# Swapping residues in a nanobody against a roadblock/LC7 protein

The target is a roadblock/LC7 domain-containing protein from Nocardiopsaceae.

Target sequence: MNKTGPPSTSPALSALLAEVPGVENVVLCTEGGMVHTLARGADRRGADQLSALGSFLFSGAGRIGSLTRYGAVDHVVIRLRGGGSLLVRPVGEFLRVVMLTRADTPLPRAAVALDRLVQELEGSLPARR

Starting nanobody, numbered sequentially along the chain: QVQLQESGGGLVQAGGSLRLSCAASGQTSGINFMGWFRQAPGKEREFVALIGWHRGRTYYADSVQGRFTISRDNAETTVYLQMNSLKPEDTAVYYCAAIMLRSGGSPELTDYWGQGTQVTVSS

Backbone model:
Amino acid sequence: MNKTGPPSTSPALSALLAEVPGVENVVLCTEGGMVHTLARGADRRGADQLSALGSFLFSGAGRIGSLTRYGAVDHVVIRLRGGGSLLVRPVGEFLRVVMLTRADTPLPRAAVALDRLVQELEGSLPARR
Amino acid sequence: QVQLQESGGGLVQAGGSLRLSCAASGQTSGINFMGWFRQAPGKEREFVALIGWHRGRTYYADSVQGRFTISRDNAETTVYLQMNSLKPEDTAVYYCAAIMLRSGGSPELTDYWGQGTQVTVSS
Repeated sequence: MNKTGPPSTSPALSALLAEVPGVENVVLCTEGGMVHTLARGADRRGADQLSALGSFLFSGAGRIGSLTRYGAVDHVVIRLRGGGSLLVRPVGEFLRVVMLTRADTPLPRAAVALDRLVQELEGSLPARR
Repeated sequence: QVQLQESGGGLVQAGGSLRLSCAASGQTSGINFMGWFRQAPGKEREFVALIGWHRGRTYYADSVQGRFTISRDNAETTVYLQMNSLKPEDTAVYYCAAIMLRSGGSPELTDYWGQGTQVTVSS
């Protein structure tokens, strides 16, 4: 599926979009920012941008965990002044889910839906460090 | 390398019920989701229902919420779709899907699809 060429659309990510009103985009990508899968309806340019930003932010946040006694970063949330939020959650050791929401999205609901998606995906992957 | 076999489609009058089944075989360890999509003539394939294989969370399209119920039998690697209060708009070929996050060097989500089963709802 993910060879050379455009990212495939995952029905699982599309179901997440249907569950949570106000999700604008969601992508599954590598820690290096390469898009593996995007939700139905998301454009590719936006997916590439979200992947790059999410990977950069999560890697940077990881350095904070190294500097504190609280261990590895669980997730990143960025609230944007003009609206919306960016959520980044790891999936196993090498993957990230990056989600962009509108300002009117109930963030706790979006976070729970994202956590449920990740739990199902991690069921077949090695545990995170 | 997962094979999916649907059954249970047919002709039914509006207001009636049908139950679809889909059995998965082959390398089924690692399935993350199973569920149903449908395609009416001249339309794109659309999401109907999905169930998470590890935690059992269910997901439904708005158009079927409250009328359709997805369930699973993990021992047989089988998913079911109970369709109640059927409408002519539900007429479509129903496809079983299995979604697997392939582990290894370059993880990615892979979709497997059945051949489809026809559901026709007459008025």

All structures and binding changes described here are computed predictions, not measurements.

## 1. Arg57→Tyr

Q: Is the Arg57→Tyr mutant predicted to bind better than the starting nanobody, worse, or the same?

A: Far better, and it becomes the incumbent. In the binder's CDR2, Arg57 forms a salt bridge with the target's Glu19 but also lies against its positively charged Arg116. Tyrosine gives up the bridge, rests against target Arg116 and Glu120, and hydrogen-bonds to Glu120 through its backbone. A neutral ring probably suits this spot because it supplies packing without charge repulsion.

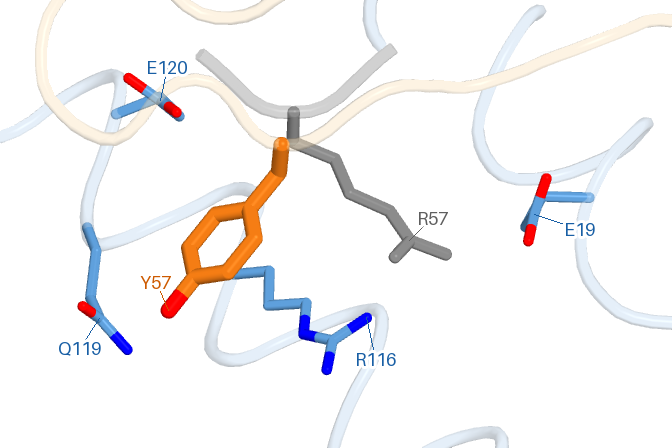
Arg57→Tyr, with the old side chain gray, the new one orange, and target residues Glu19, Arg116, Gln119 and Glu120 blue. In every panel, a dashed line is a polar contact in that particular model; a bond that most other predictions lack is treated as absent in the text.

## 2. Asp111→Ile

Q: Does Asp111→Ile help predicted binding, hurt it, or leave it unchanged?

A: It hurts, so the incumbent stays. Either residue at this CDR3 position touches the target's Pro11, but in the mutant the binder's Phe47, Leu50 and Trp113 lose contact with target Ala18, Ala12 and Pro11, respectively. The branched, nonpolar side chain may disturb how that target helix sits against the nanobody.

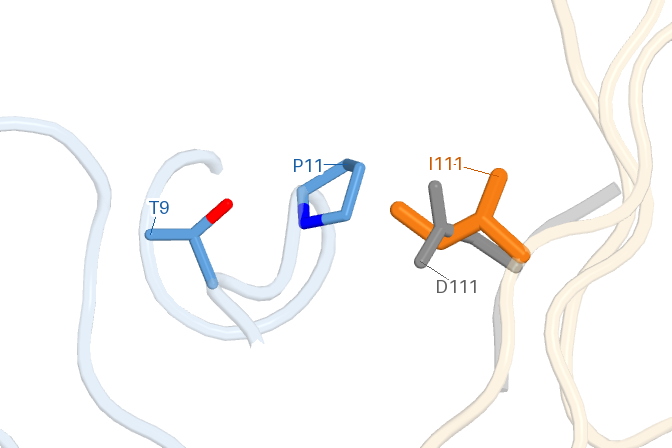
Asp111→Ile beside the target's Thr9 and Pro11.

## 3. Thr110→Ile

Q: In the model, is complex formation favoured or disfavoured by Thr110→Ile?

A: Neither; it is about the same, and the swap is not kept. This CDR3 position makes no lasting contact with the target as threonine or isoleucine, which may be why its polarity matters little. Nearby, the binder's Pro107 gains contact with target Phe94, while its Leu101 loses target Leu95.

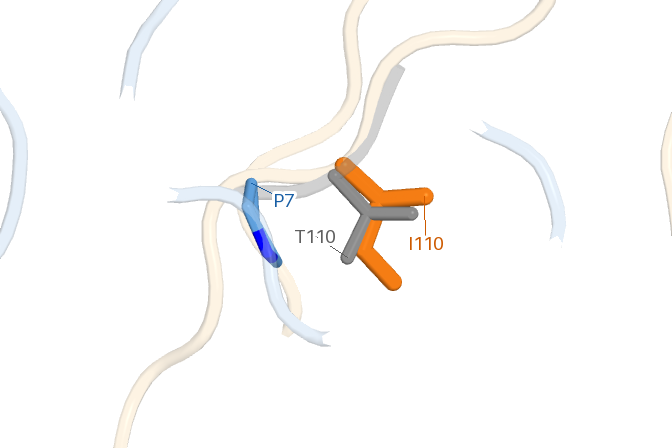
Thr110→Ile shown with the target's Pro7.

## 4. Asn32→Lys + Asp111→Trp

Q: Would the nanobody be expected to bind better or worse after Asn32→Lys + Asp111→Trp?

A: Far worse, and both swaps are dropped. In CDR1, Asn32 hydrogen-bonds to the target's Ser124 and to the backbone of its Glu120 and Leu121; lysine loses the Glu120 bond. In CDR3, Trp111 keeps the contact with target Pro11 and spreads over Gly5, Pro6, Pro7 and Ser10. That end of the target may be too flexible to reward extra contact, though the effects of the two swaps cannot be separated.

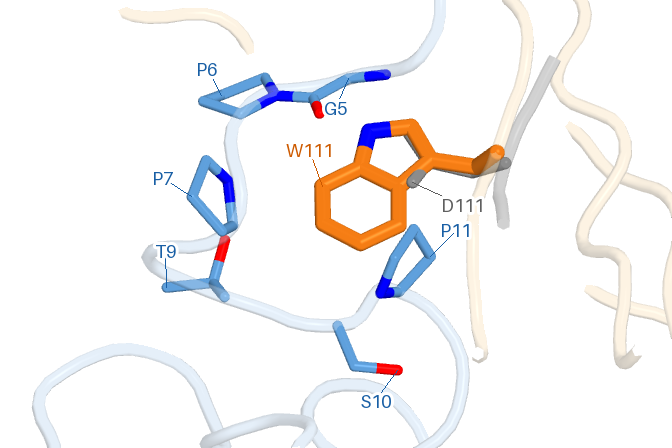
Asp111→Trp with the target's Gly5, Pro6, Pro7, Ser10 and Pro11.

## 5. Arg55→Val + Ser103→Asp

Q: Is modelled binding with Arg55→Val + Ser103→Asp better than the incumbent's, worse, or the same?

A: About the same, so the incumbent stands. Valine in CDR2 loses arginine's hydrogen bond and packing with target Gln119, but keeps both the backbone bond and the packing with Glu120. In CDR3, Ser103 only grazes target Leu125, and aspartate finds no regular partner. The Gln119 bond looks dispensable, although new contacts elsewhere, including binder Tyr57 against Gln119, may compensate.

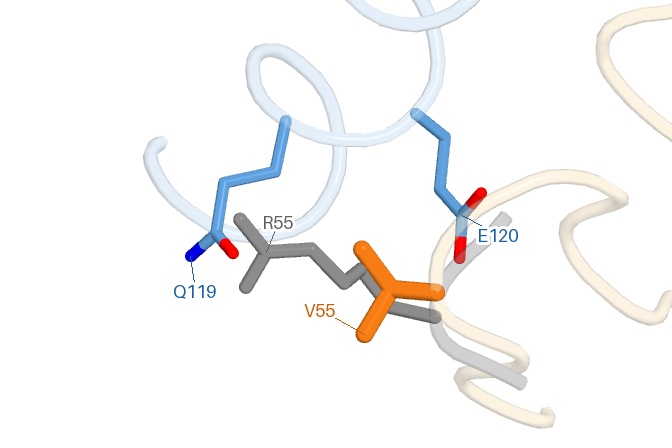
Arg55→Val beside the target's Gln119 and Glu120.

## 6. Asn32→Asp + Trp53→Arg

Q: How does Asn32→Asp + Trp53→Arg rate in the prediction: helpful, harmful or neutral?

A: Very harmful, and neither swap is kept. In the incumbent, Asn32 of CDR1 bonds to the target backbone at Glu120 and Leu121, and the backbone of Trp53 in CDR2 bonds to Glu120. The mutant cannot be placed reliably, so its contacts are unknown. Aspartate lacks asparagine's hydrogen-bond donor and would bring negative charge near Glu120, but the arginine could also be responsible.

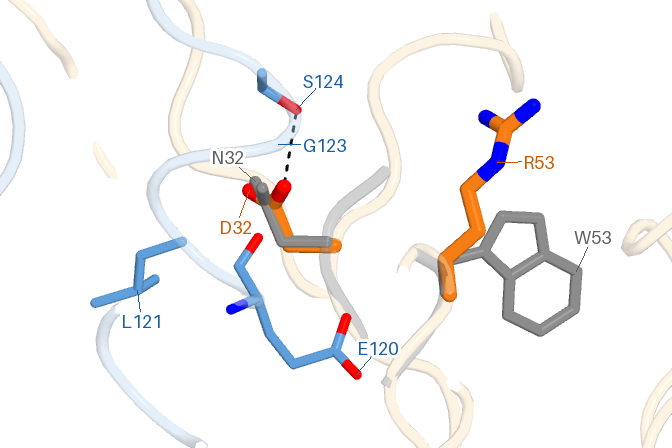
Asn32→Asp + Trp53→Arg with the target's Glu120, Leu121, Gly123 and Ser124.

## 7. Trp53→Tyr + Tyr57→Arg

Q: Is Trp53→Tyr + Tyr57→Arg predicted to favour or disfavour the complex?

A: To disfavour it, leaving the incumbent in place. Within CDR2, position 53 keeps its backbone bond to the target's Glu120. Arginine at 57 loses tyrosine's contacts with Glu120 and again puts a positive charge beside target Arg116. Given the first mutant, this reversal is the likelier cause, though the swap at 53 is not tested alone.

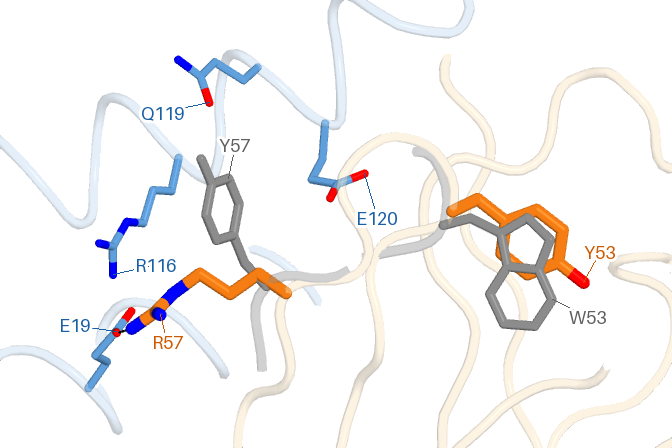
Trp53→Tyr + Tyr57→Arg with the target's Glu19, Arg116, Gln119 and Glu120.

## 8. Gly52→Asp

Q: After Gly52→Asp, would computed binding be better or worse?

A: Far worse, so glycine stays. Gly52 in CDR2 just brushes the target's Glu120, the residue that the next stretch of binder backbone holds with hydrogen bonds. No dependable bound arrangement emerges for the mutant. Aspartate would plausibly both crowd this site and repel the glutamate.

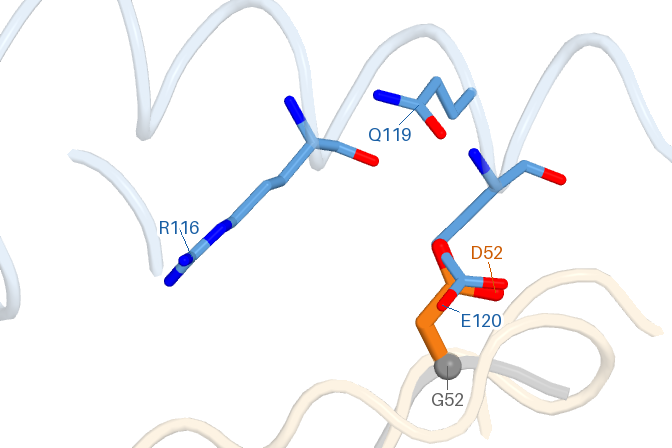
Gly52→Asp laid onto the incumbent's pose, with the target's Arg116, Gln119 and Glu120.

## 9. Leu101→Ala + Ser103→Asn

Q: Compared with the incumbent, is Leu101→Ala + Ser103→Asn a better, worse or similar binder in the model?

A: Far worse, and it is set aside. Leu101 in CDR3 nestles among the target's Leu95, Leu121 and Leu125, whereas alanine only skims target Ser124 and Leu125. Asn103 loses serine's faint touch on Leu125, and the whole nanobody shifts. Emptying a hydrophobic patch is the natural explanation, although the paired swaps leave it unproven.

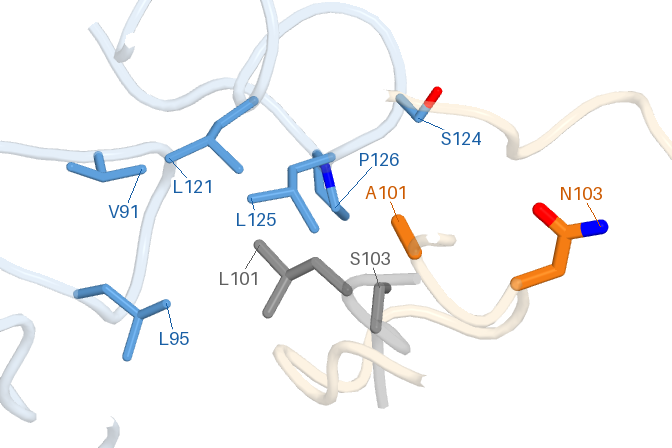
Leu101→Ala + Ser103→Asn with the target's Leu95, Leu121, Ser124 and Leu125.

## 10. Gly30→Ala + Gly105→Arg

Q: Is Gly30→Ala + Gly105→Arg expected to help binding, hurt it, or be neutral?

A: It helps, and both swaps join Tyr57 in the new incumbent. Position 30 in CDR1 hardly reaches target Ser124 before or after. In CDR3, Gly105 has no stable contact, but arginine lies against the target's Phe94, as binder Pro107 now does too. Binder Leu50 loosens from target Ala12. Covering the aromatic ring with a long, positive side chain may explain the gain, but Ala30 could contribute.

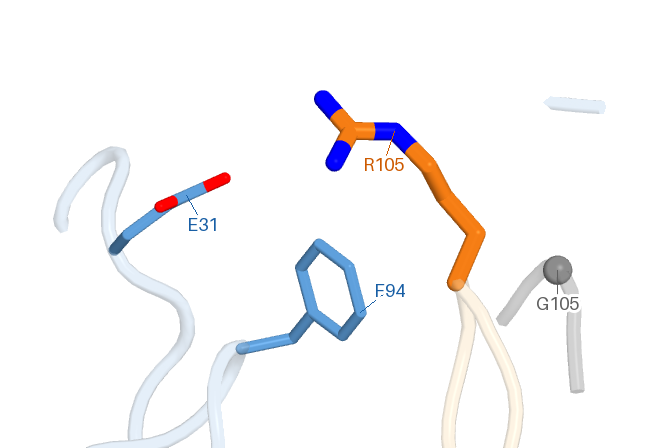
Gly105→Arg beside the target's Glu31 and Phe94.

## 11. Ala30→Ser + Arg55→Gly

Q: Is the modelled complex favoured or disfavoured by Ala30→Ser + Arg55→Gly?

A: Strongly disfavoured, so neither swap carries forward. Ser30, like alanine, makes only glancing contact with target Ser124. Gly55 retains the backbone bond to target Glu120 but loses arginine's other contacts with Gln119 and Glu120, and binder Tyr57 loses its own backbone bond to Glu120. Since valine is tolerated at 55 in mutant 5, CDR2 may need a side chain here for packing or to hold its shape.

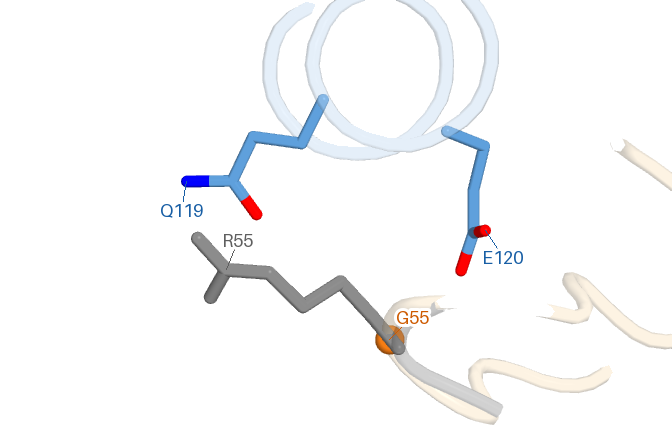
Arg55→Gly beside the target's Gln119 and Glu120.

## 12. Phe33→Met + His54→Ser

Q: Would the nanobody bind better or worse after Phe33→Met + His54→Ser?

A: Neither; predicted binding is similar, and the incumbent remains. Methionine in CDR1 keeps phenylalanine's contacts with target Leu117 and Glu120 but loses Ala12 and Leu121. Ser54 in CDR2 still touches target Gly123 and bonds to Glu120 through its backbone, though it no longer leans on that glutamate. Gains elsewhere, such as a bond from binder Tyr59 to the target's Leu117 backbone, may offset these and other losses.

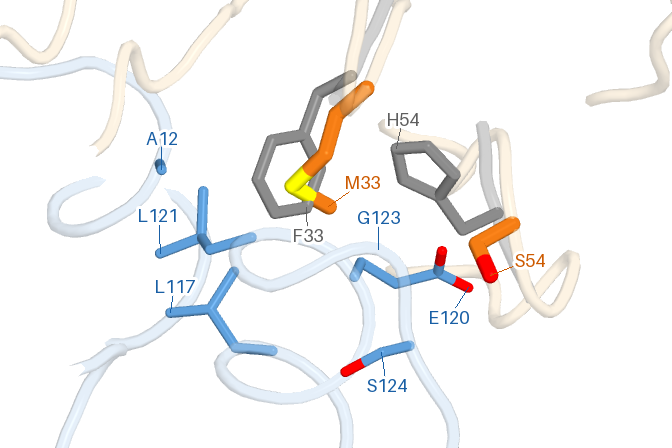
Phe33→Met + His54→Ser with the target's Ala12, Leu117, Glu120, Leu121 and Gly123.

## 13. Phe33→Val + Gly52→Lys

Q: Is Phe33→Val + Gly52→Lys better than the incumbent for predicted binding, worse, or the same?

A: Far worse, and it is discarded. The model finds no convincing placement, so new contacts cannot explain the result. Valine may be too short to replace Phe33 against the target's Ala12, Leu117, Glu120 and Leu121. Lysine at 52 would complement the charge of Glu120, yet this mutant fares badly, as the aspartate one does. That suggests a lack of room, though either swap could be responsible.

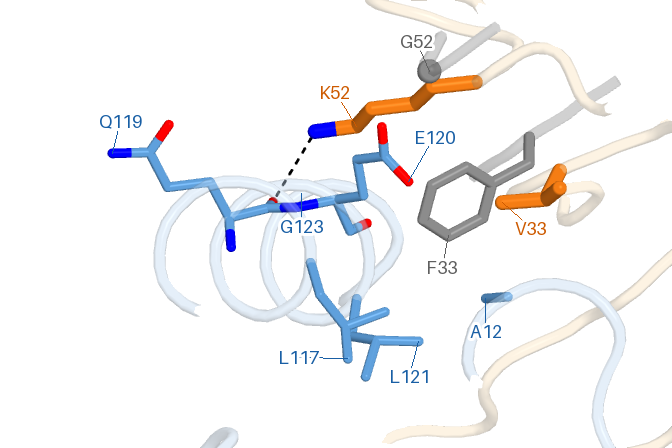
Phe33→Val + Gly52→Lys with the target's Ala12, Leu117, Glu120 and Leu121.

## 14. Leu50→Lys

Q: Does Leu50→Lys help, hurt or make no difference to computed binding?

A: It hurts greatly, so leucine is retained. Leu50 in CDR2 makes only light contact with the target's Ala12 and Ala15, yet with lysine there is no trustworthy model of the complex. The position faces a nonpolar helix surface, where burying an unpaired charge is probably costly.

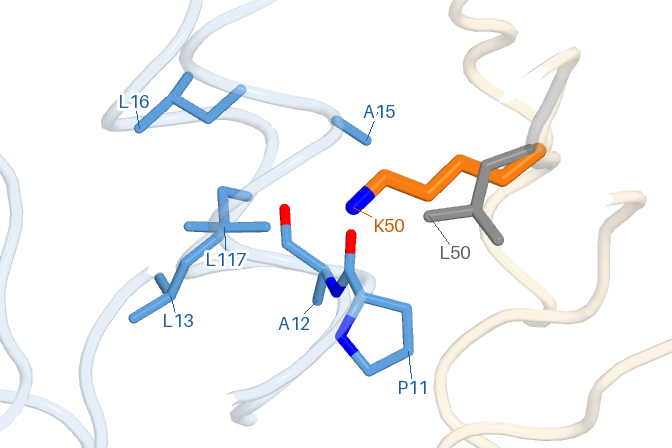
Leu50→Lys laid onto the incumbent's pose, with the target's Ala12, Leu13, Ala15, Leu16 and Leu117.

## 15. His54→Phe + Met100→Gln

Q: According to the prediction, is complex formation favoured or disfavoured by His54→Phe + Met100→Gln?

A: Favoured, and this mutant becomes the incumbent. Phe54 in CDR2 preserves the backbone bond to target Glu120 and rests on Gly123 and Ser124, where histidine rests on Glu120 and Gly123. Binder Tyr59 gains a bond to the target's Leu117 backbone. The larger ring may cover the helix end better. Position 100 in CDR3 has no persistent contact either way, but an indirect effect remains possible.

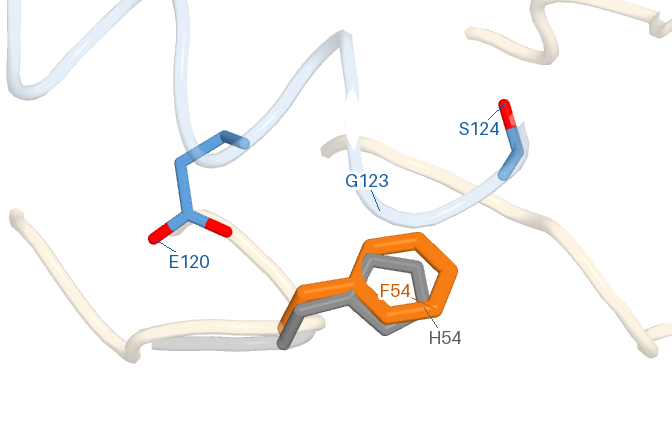
His54→Phe beside the target's Glu120, Gly123 and Ser124.

## 16. Asn32→Leu + Gly56→Lys

Q: Would binding be expected to get better or worse after Asn32→Leu + Gly56→Lys?

A: Worse, so the incumbent holds. Leucine in CDR1 touches the target's Glu120 and Leu121 but cannot make asparagine's hydrogen bonds to their backbone or to Ser124. Lys56 in CDR2 keeps glycine's backbone bond to Glu120. The binder's Phe33 and Leu101 also lose contact with target Leu121. The missing polar bonds seem the likelier cause, although the lysine may share the blame.

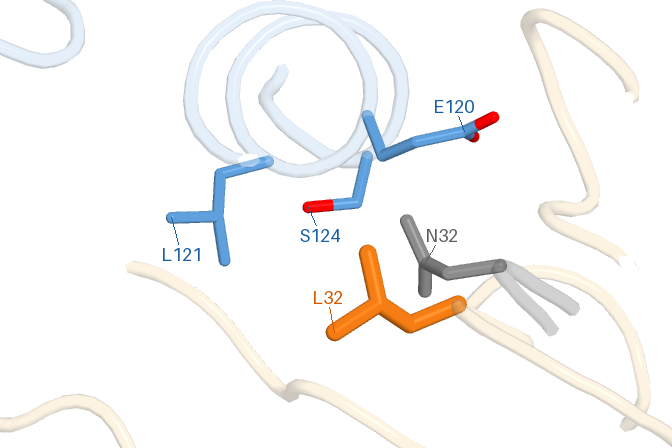
Asn32→Leu beside the target's Glu120, Leu121 and Ser124.

## The resulting design

Mutant 15 is the best overall and is predicted to bind far better than the start, with a confidently modelled interface. It carries Gly30→Ala + His54→Phe + Tyr57 in place of arginine, together with Met100→Gln + Gly105→Arg.

Final sequence: QVQLQESGGGLVQAGGSLRLSCAASGQTSAINFMGWFRQAPGKEREFVALIGWFRGYTYYADSVQGRFTISRDNAETTVYLQMNSLKPEDTAVYYCAAIQLRSGRSPELTDYWGQGTQVTVSS

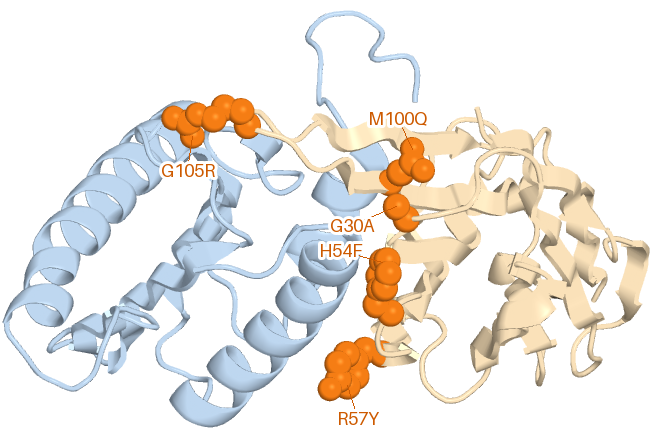
The final complex, with the target pale blue, the binder pale orange, and side chains that differ from the start as orange spheres.

## What this target wants from a binder

The predictions favour a CDR2 whose backbone, from 53 to 57, cradles the target's Glu120. That goes with glycine at 52, a side chain such as arginine or valine at 55, and tyrosine at 57, the clearest single gain. Phenylalanine at 54 belongs to an improving pair. In CDR1, the preferred residues are asparagine at 32, to donate hydrogen bonds to the target backbone, and a sizeable hydrophobic residue at 33.

In CDR3, the predictions favour leucine at 101 against the target's leucine patch, and aspartate at 111, which in the final model bonds to target Ser10 and the Ala12 backbone. Arginine at 105, also from an improving pair, covers target Phe94 and forms a salt bridge with Glu31 in that model.

They argue against positive charge beside the target's Arg116 and, in the binder, against lysine at 50, larger or charged residues at 52, and bulky nonpolar residues at 111. Paired swaps also caution against replacing Asn32, shrinking Leu101 or putting glycine at 55.